Substitutions in a minibinder against an OmpR/PhoB-type domain

The target is an OmpR/PhoB-type domain-containing protein from Cohnella abietis.

Target sequence: MELPGLTLDFYVHSVNMGSEPIFLSKKEFSLLSYMAQNVNRAVSVDALFQLIWGTESLEDTRTVAVHISNLRKKIEVDPANPERIVTIWGTGYMLVARSALQA

Starting binder sequence: QDYYSHPAPKGPPAMMLTYDKNGNIKSVQYKDIKKSEVKKLIKKVEKLGIKKEGPYEVDIYDLKDKWQLEYVDKNGKLKVKSIPKQ

Predicted starting complex, target first:
């Protein structure tokens, strides 16, 4: 999948930022992949948790926030001002893929 | 991670603070809280010194007897803190 500045390969679980390969953990890649399949649409924390950790998981759903924070450190130019993975307050997270991500 | 000692809140946060790279508050979003109470709560949050921990976003939950703050620090660790409501 080609997004502005990001290339995802769902078969080999790879991510490139431009030509730069980015190493993601299994959970981080799953979060990014699911948000990419729902690009420009907010996905709830509960949906992300259920899909990636499973509906029977005993993990705390707050682990989603931990993984989002780590993912931002790897793919955002400035993690303090995220432009790829944005928080939609009261709803969840959204991957933004628009031409406004201009270099 | 010791967030198991602090039960996960039910429902959305009542307030969210975002911080810039220098630890200054960049934005404040809230619902169903008086503006005067928001200002008081922000002052209490600032006294906790969490900006030194480097969070970008802090969620604040209304648990009736306290405010519960949840955030991820600069090292990727989930933190939970509380501010009593009186």
């Amino acid at each position: 999948m080609e997004l502005p500045g990001l290339t995802l390969d769902f078969y080999v679980h790879s991510v490139n930022m431009g030509s730069e390969p980015i190493f993601l953990s299994k959970k981080e890649f799953s979060l990014l992949s699911y948000m990419a399949q729902n690009v420009n649409r907010a996905v709830s924390v509960d949906a992300l948790f259920q899909l990636i950790w499973g509906t029977e998981s005993l993990e705390d759903t707050r682990t989603v926030a931990v993984h989002i924070s780590n993912l931002r450190k790897k793919i955002e130019v400035d993690p303090a001002n995220p432009e790829r993975i944005v928080t939609i307050w009261g709803t969840g997270y959204m991957l933004v893929a628009r031409s406004a991500l201009q270099a | 991670q010791d967030y198991y000692s602090h039960p996960a809140p039910k429902g959305p946060p009542a307030m969210m603070l975002t911080y810039d790279k220098n630890g200054n508050i960049k934005s404040v979003q809230y619902k169903d809280i008086k503006k005067s109470e928001v200002k008081k709560l922000i002052k209490k949050v600032e006294k906790l010194g969490i900006k030194k921990e480097g969070p970008y976003e802090v969620d604040i939950y209304d648990l009736k007897d306290k405010w519960q703050l949840e955030y991820v620090d600069k090292n990727g660790k989930l933190k939970v803190k509380s501010i009593p409501k009186q």

All structures and changes in binding described here are computed, and none has been confirmed by measurement.

Mutant 1. Following p.Pro7Trp/p.Lys31Val, the target is predicted to be bound far more weakly than by the starting design. In the binder, loop residue Pro7 only grazes target Arg62, while Lys31 on strand 2 lies against target Trp89. The mutant cannot be placed reliably, so there are no new contacts to read. Losing the proline may loosen the loop, or valine may be too short to reach Trp89. The starting sequence remains the working design.

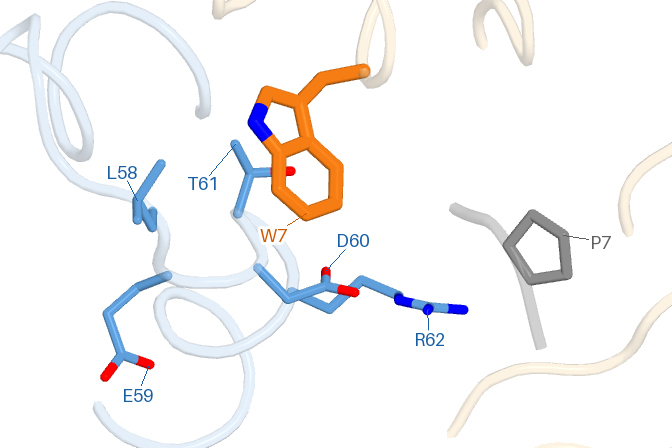
The p.Pro7Trp substitution overlaid on the earlier pose near target Asp60, Thr61 and Arg62, with the old side chain gray, the new one orange and target residues blue. These views use one predicted model apiece and draw its polar contacts as dashes; the text counts only contacts that most of the models share.

Mutant 2. At first look, p.Asp59Met/p.Asp73Thr seems to help predicted binding. On binder strand 3, Asp59 has no lasting contact, and methionine just reaches target Thr87. Position 73 on strand 4 brushes target Lys73 with either side chain. These contacts explain little, though replacing aspartates with better strand formers could steady the sheet. Both substitutions enter the working design.

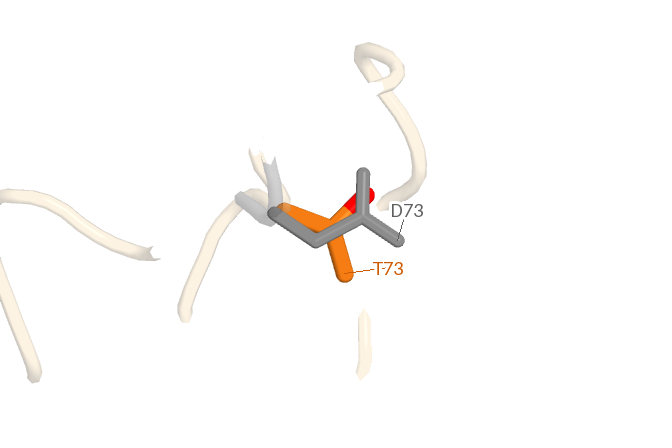
The p.Asp73Thr substitution, with no target residue close enough to draw.

Mutant 3. The p.Ala8Gly/p.Pro12Gly/p.Tyr30Arg variant suffers a large loss of predicted affinity. In the working design, Ala8 rests on target Arg62, Pro12 skims target Gly90, and Tyr30 on strand 2 lightly touches target Trp89. No dependable pose emerges for the mutant. The glycines could make the binder's N-terminal loop too flexible, but the arginine may also contribute. None is kept.

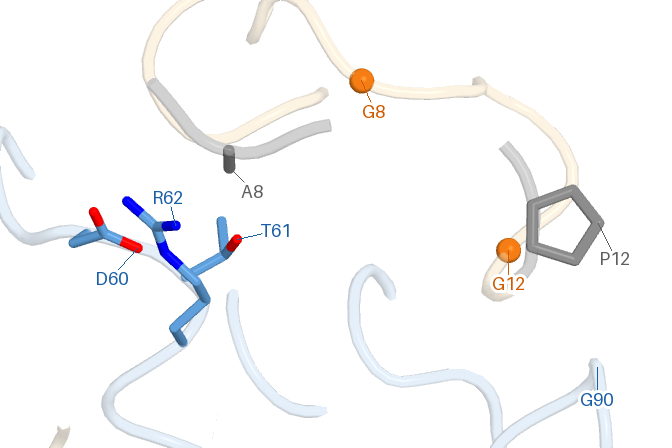
The p.Ala8Gly/p.Pro12Gly substitutions overlaid on the earlier pose, with target Asp60, Thr61, Arg62 and Gly90.

Mutant 4. With p.Glu70Asp, the target is expected to be bound more tightly than by the working design. Both acids at this position on binder strand 4 pack against target Arg62 and form a salt bridge with it. Since the contacts are of the same kind, the gain may come from geometry: aspartate is a methylene shorter and has less freedom to lose on pairing. Asp70 is carried forward.

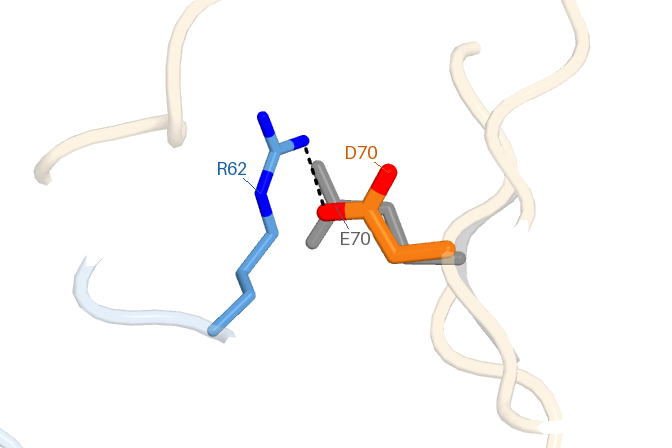
The p.Glu70Asp substitution beside target Arg62.

Mutant 5. On a quick reading, p.Lys31Ile/p.Gln68Glu/p.Gly76Ser appears to hurt predicted binding. Ile31 lies on target Trp89 as the lysine does. On strand 4, Glu68 turns a glancing contact with target Arg62 into a salt bridge. On strand 5, Ser76 hydrogen-bonds to target Asn70 and Lys73, which glycine only brushes. Binder Pro9 also gains packing on Arg62, and Pro13 a backbone hydrogen bond to Trp89. These apparently favorable contacts do not explain the loss, and the set is dropped.

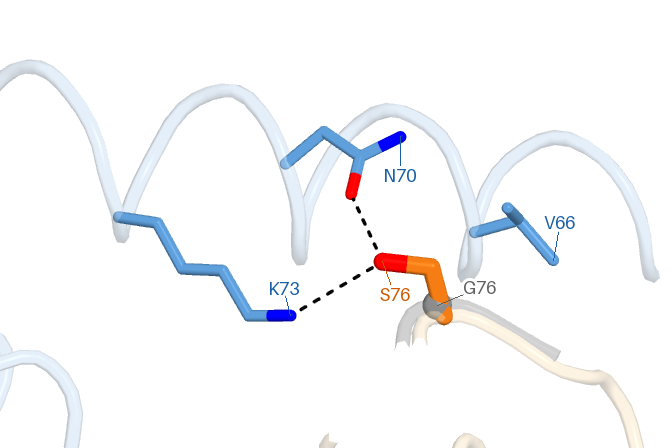
The p.Gly76Ser substitution with target Val66, Asn70 and Lys73.

Mutant 6. The p.Lys66Tyr variant keeps about the same predicted affinity. Neither side chain at this position on binder strand 4 engages the target steadily, which probably explains why trading a charge for a ring matters so little. Lys66 stays.

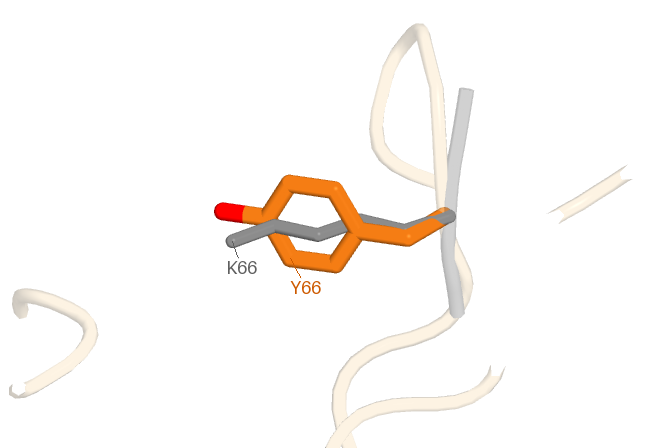
The p.Lys66Tyr substitution, with no target residue within drawing range.

Mutant 7. After p.Tyr56Leu/p.Gly76Ser/p.Ser82Thr, the target is predicted to be held more tightly. Binder loop residue Tyr56 lies on target Pro79 and Ala80, whereas leucine settles against Arg72, Ala80 and Pro82, a patch whose aliphatic carbons suit a branched hydrophobic group. Ser76 now hydrogen-bonds to Ser69, Asn70 and Lys73 along the target helix. Position 82 on binder strand 5 makes no steady contact either way.

In exchange, binder Lys26 loses its hydrogen bond to the target Ala80 backbone, and Lys31 and Val72 stop packing on target Trp89 and Ser69, respectively. Leu56 and Ser76 are plausible sources of the gain, but neither is isolated, and Ser76 also appears in mutant 5. All three substitutions join the working design.

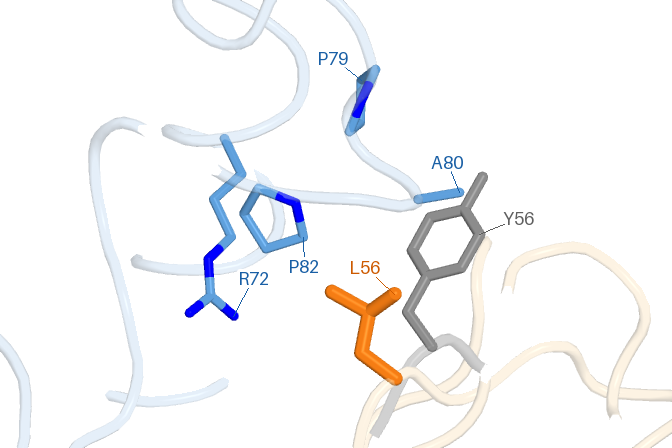
The p.Tyr56Leu substitution with target Arg72, Pro79, Ala80 and Pro82.

Mutant 8. A first pass suggests that p.Ala8Val weakens predicted binding. The binder's alanine fits against target Arg62, while valine only skims Asp60, Thr61 and Arg62. A new backbone hydrogen bond from binder Pro7 to Arg62 and renewed packing of Lys31 on target Trp89 do not compensate. The branched side chain may be too bulky for the loop's close approach, so Ala8 is retained.

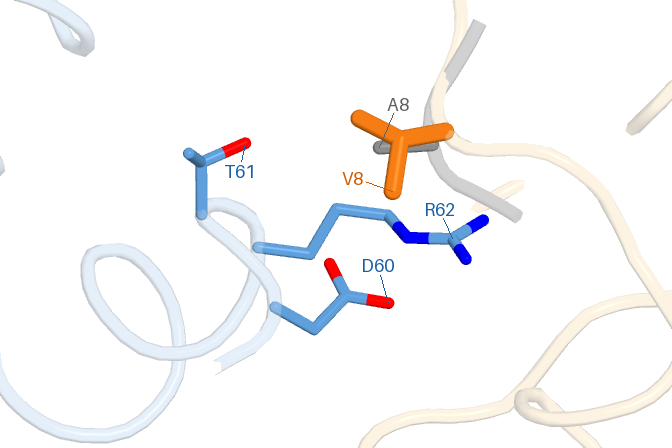
The p.Ala8Val substitution with target Asp60, Thr61 and Arg62.

Mutant 9. The p.Tyr3Lys variant has essentially unchanged computed affinity. Near the binder's N-terminus, Tyr3 makes a backbone hydrogen bond to target Arg62, whereas lysine sits loosely by Asp60 and Arg62. That bond therefore seems dispensable, and the new positive charge finds no salt bridge. The working design keeps Tyr3.

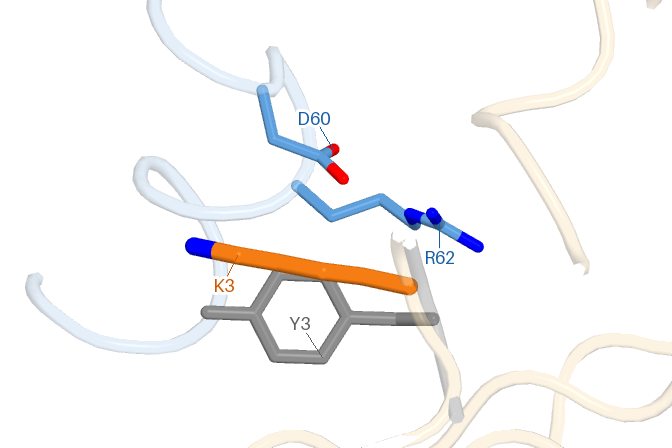
The p.Tyr3Lys substitution with target Asp60 and Arg62.

Mutant 10. Following p.Tyr19Thr, the target is expected to be bound less well. Tyr19 on binder strand 1 only grazes target Ala80, and threonine loses steady contact. More telling, binder Leu56 comes off target Arg72, Ala80 and Pro82. Binder Pro55 now packs on Ala80, Lys26 regains its bond to that residue's backbone, and Lys31 returns to target Trp89, without making up the difference. I infer that the tyrosine ring helps position the Leu56 loop. Tyr19 stays.

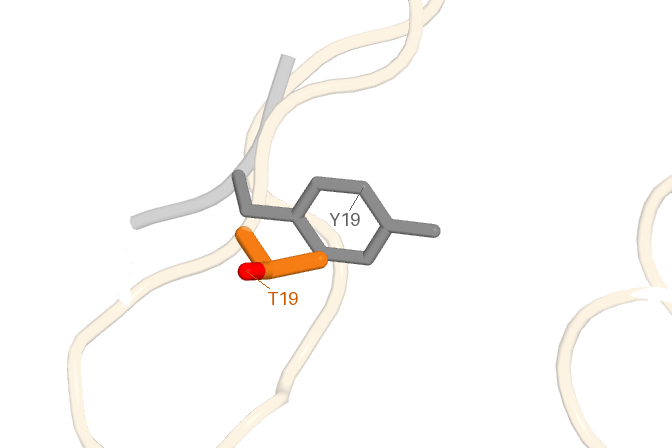
The p.Tyr19Thr substitution, with no target residue near enough to show.

Mutant 11. At a glance, p.Met16Glu/p.Lys31Leu/p.Glu57Arg looks very damaging to predicted binding. Met16 on binder strand 1 covers target Thr87 and Trp89, and Lys31 brushes Trp89. Glu57 on strand 3 forms a salt bridge with target Arg72 and both packs against and hydrogen-bonds to Thr87. The mutant has no trustworthy pose. Glu16 would put charge on a largely nonpolar patch and Arg57 would face another arginine, either of which could be costly. The set is discarded.

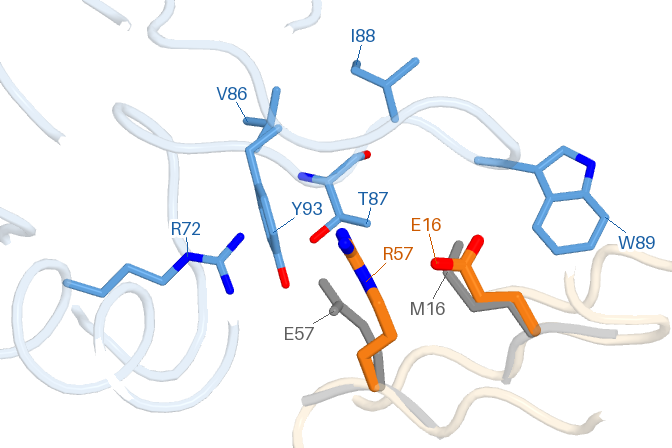
The p.Met16Glu/p.Glu57Arg substitutions overlaid on the earlier pose, with target residues including Arg72, Thr87 and Trp89.

Mutant 12. The p.Tyr61Phe variant roughly holds its predicted affinity. Neither ring on binder strand 3 makes lasting contact with the target, so the hydroxyl appears to matter little. The substitution is not taken up.

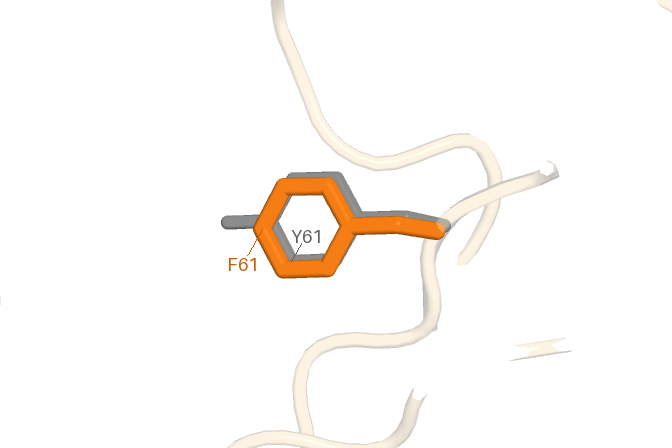
The p.Tyr61Phe substitution, with no target residue close enough to draw.

Mutant 13. With p.Ala14Gly/p.Tyr61Phe, the target is predicted to be bound more weakly. Position 14 on binder strand 1 brushes target Trp89 before and after, but its surroundings rearrange. Binder Phe61, Ala8 and Pro12 now pack on Trp89, with Pro12 adding a backbone hydrogen bond, while Pro13 leaves the ring. Binder His6 and Ala8 both let go of target Arg62. Because Phe61 alone is neutral, the glycine, perhaps together with it, probably lets the loop slip away from Arg62. Neither is kept.

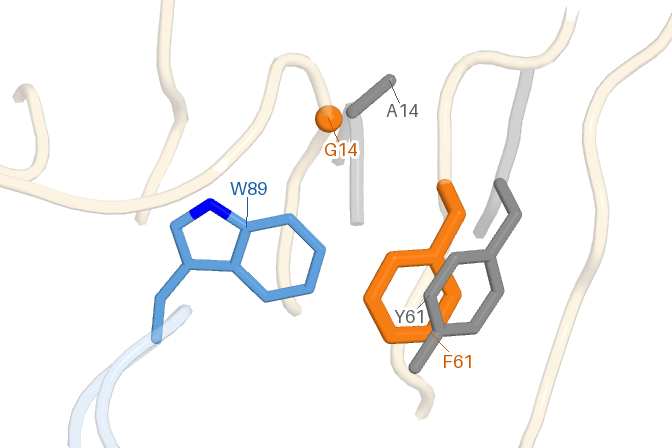
The p.Ala14Gly/p.Tyr61Phe substitutions with target Trp89.

Mutant 14. On first inspection, p.Ala8Val/p.Lys31Ile/p.Lys66Tyr seems to hurt predicted binding badly. In the working design, Ala8 packs on target Arg62, Lys31 grazes target Trp89, and Lys66 has no steady partner. The mutant's placement is too uncertain to interpret. Val8 is unfavorable alone and Tyr66 was neutral earlier, so the larger drop may involve Ile31 or the combination. The working design is unchanged.

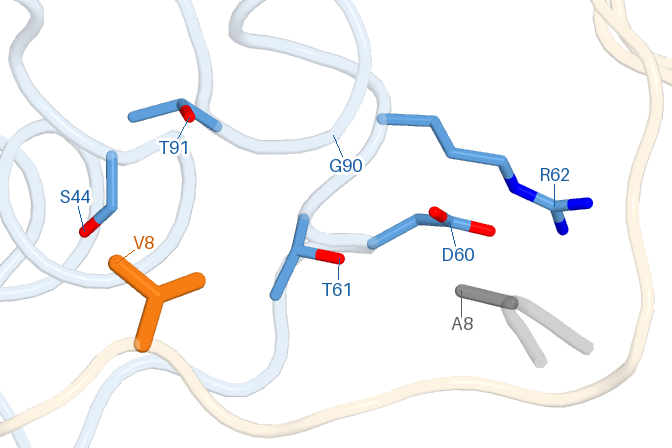
The p.Ala8Val substitution overlaid on the earlier pose, with target residues including Asp60, Thr61 and Arg62.

Mutant 15. The p.Lys26Arg/p.Leu78Phe variant loses predicted affinity. On binder strand 2, Arg26 preserves the hydrogen bond to target Asn81, and on strand 5, Phe78 packs on target Arg62 as leucine does. However, binder Asp70 stops packing on Arg62 and Leu56 on target Arg72, while Tyr3 gains packing on target Arg62 and Thr63. The larger side chains may shift the fit, though their effects cannot be separated. Both are set aside.

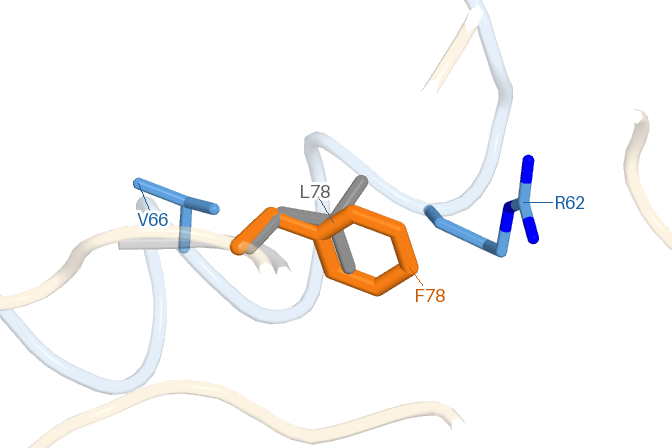
The p.Leu78Phe substitution with target Arg62 and Val66.

Mutant 16. Following p.Leu56Thr/p.Asp70Glu, the target is expected to be bound far less well. Binder Thr56 keeps contact with target Pro82 and hydrogen-bonds to the Pro79 backbone, but gives up leucine's packing on Arg72 and Ala80. Glu70 retains its packing and salt bridge with target Arg62, and binder Val72 regains target Ser69. Reversing the gain of mutant 4 probably accounts for part of the drop, and reduced hydrophobic coverage at position 56 may add to it. Neither substitution is adopted.

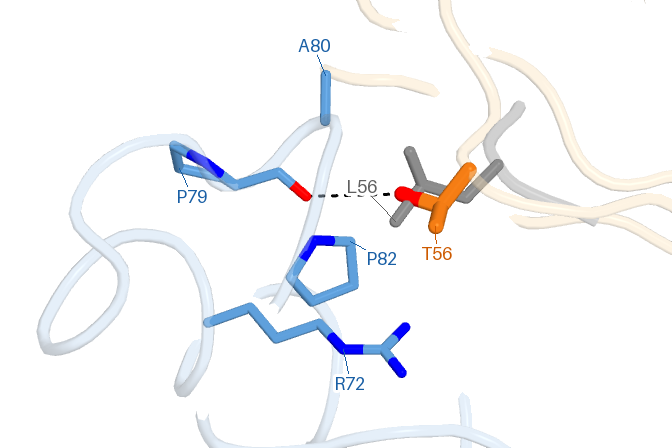
The p.Leu56Thr substitution with target Arg72, Pro79, Ala80 and Pro82.

The best design overall is mutant 7, carrying p.Tyr56Leu/p.Asp59Met/p.Glu70Asp/p.Asp73Thr/p.Gly76Ser/p.Ser82Thr. It is predicted to bind far better than the starting design, with a confidently modelled interface.

Final binder sequence: QDYYSHPAPKGPPAMMLTYDKNGNIKSVQYKDIKKSEVKKLIKKVEKLGIKKEGPLEVMIYDLKDKWQLDYVTKNSKLKVKTIPKQ

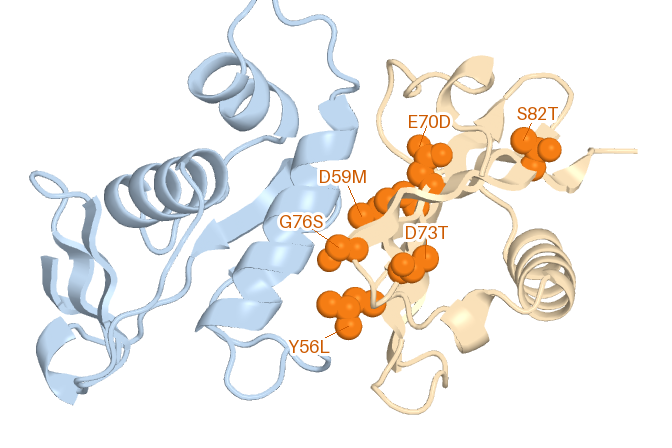
The whole final complex, with the target pale blue, the binder pale orange and side chains that differ from the start as orange spheres.

Around target Arg62, the predictions favor a short acid at binder position 70, a small Ala8 and an aliphatic Leu78, with a backbone hydrogen bond from His6. Along the same target helix, the favored design lays Val72 on Ala65 and Val66, offers the Ser76 hydroxyl to Ser69, Asn70 and Lys73, and bonds to Lys73 through the backbone of binder Lys74.

At target Arg72, the predictions favor an acid at binder position 57 and leucine at 56, which also covers target Ala80 and Pro82 and seems to depend on binder Tyr19. Nearby, binder Lys26 supplies a polar partner for target Asn81. Target Thr87 and Trp89 take a hydrophobic Met16, with binder Pro13 and Gln29 also against the indole.

The predictions disfavor valine at binder position 8, threonine at 19 and lengthening the acid at 70. With less certainty, since these were tried only in combination, they also discourage glycines in and just after the N-terminal loop, charge at 16, a base at 57, threonine at 56, larger residues at 26 and 78, and aliphatic replacements for Lys31. Positions 3, 61 and 66 tolerate the single substitutions tried, and extra contacts elsewhere do not reliably improve predicted binding.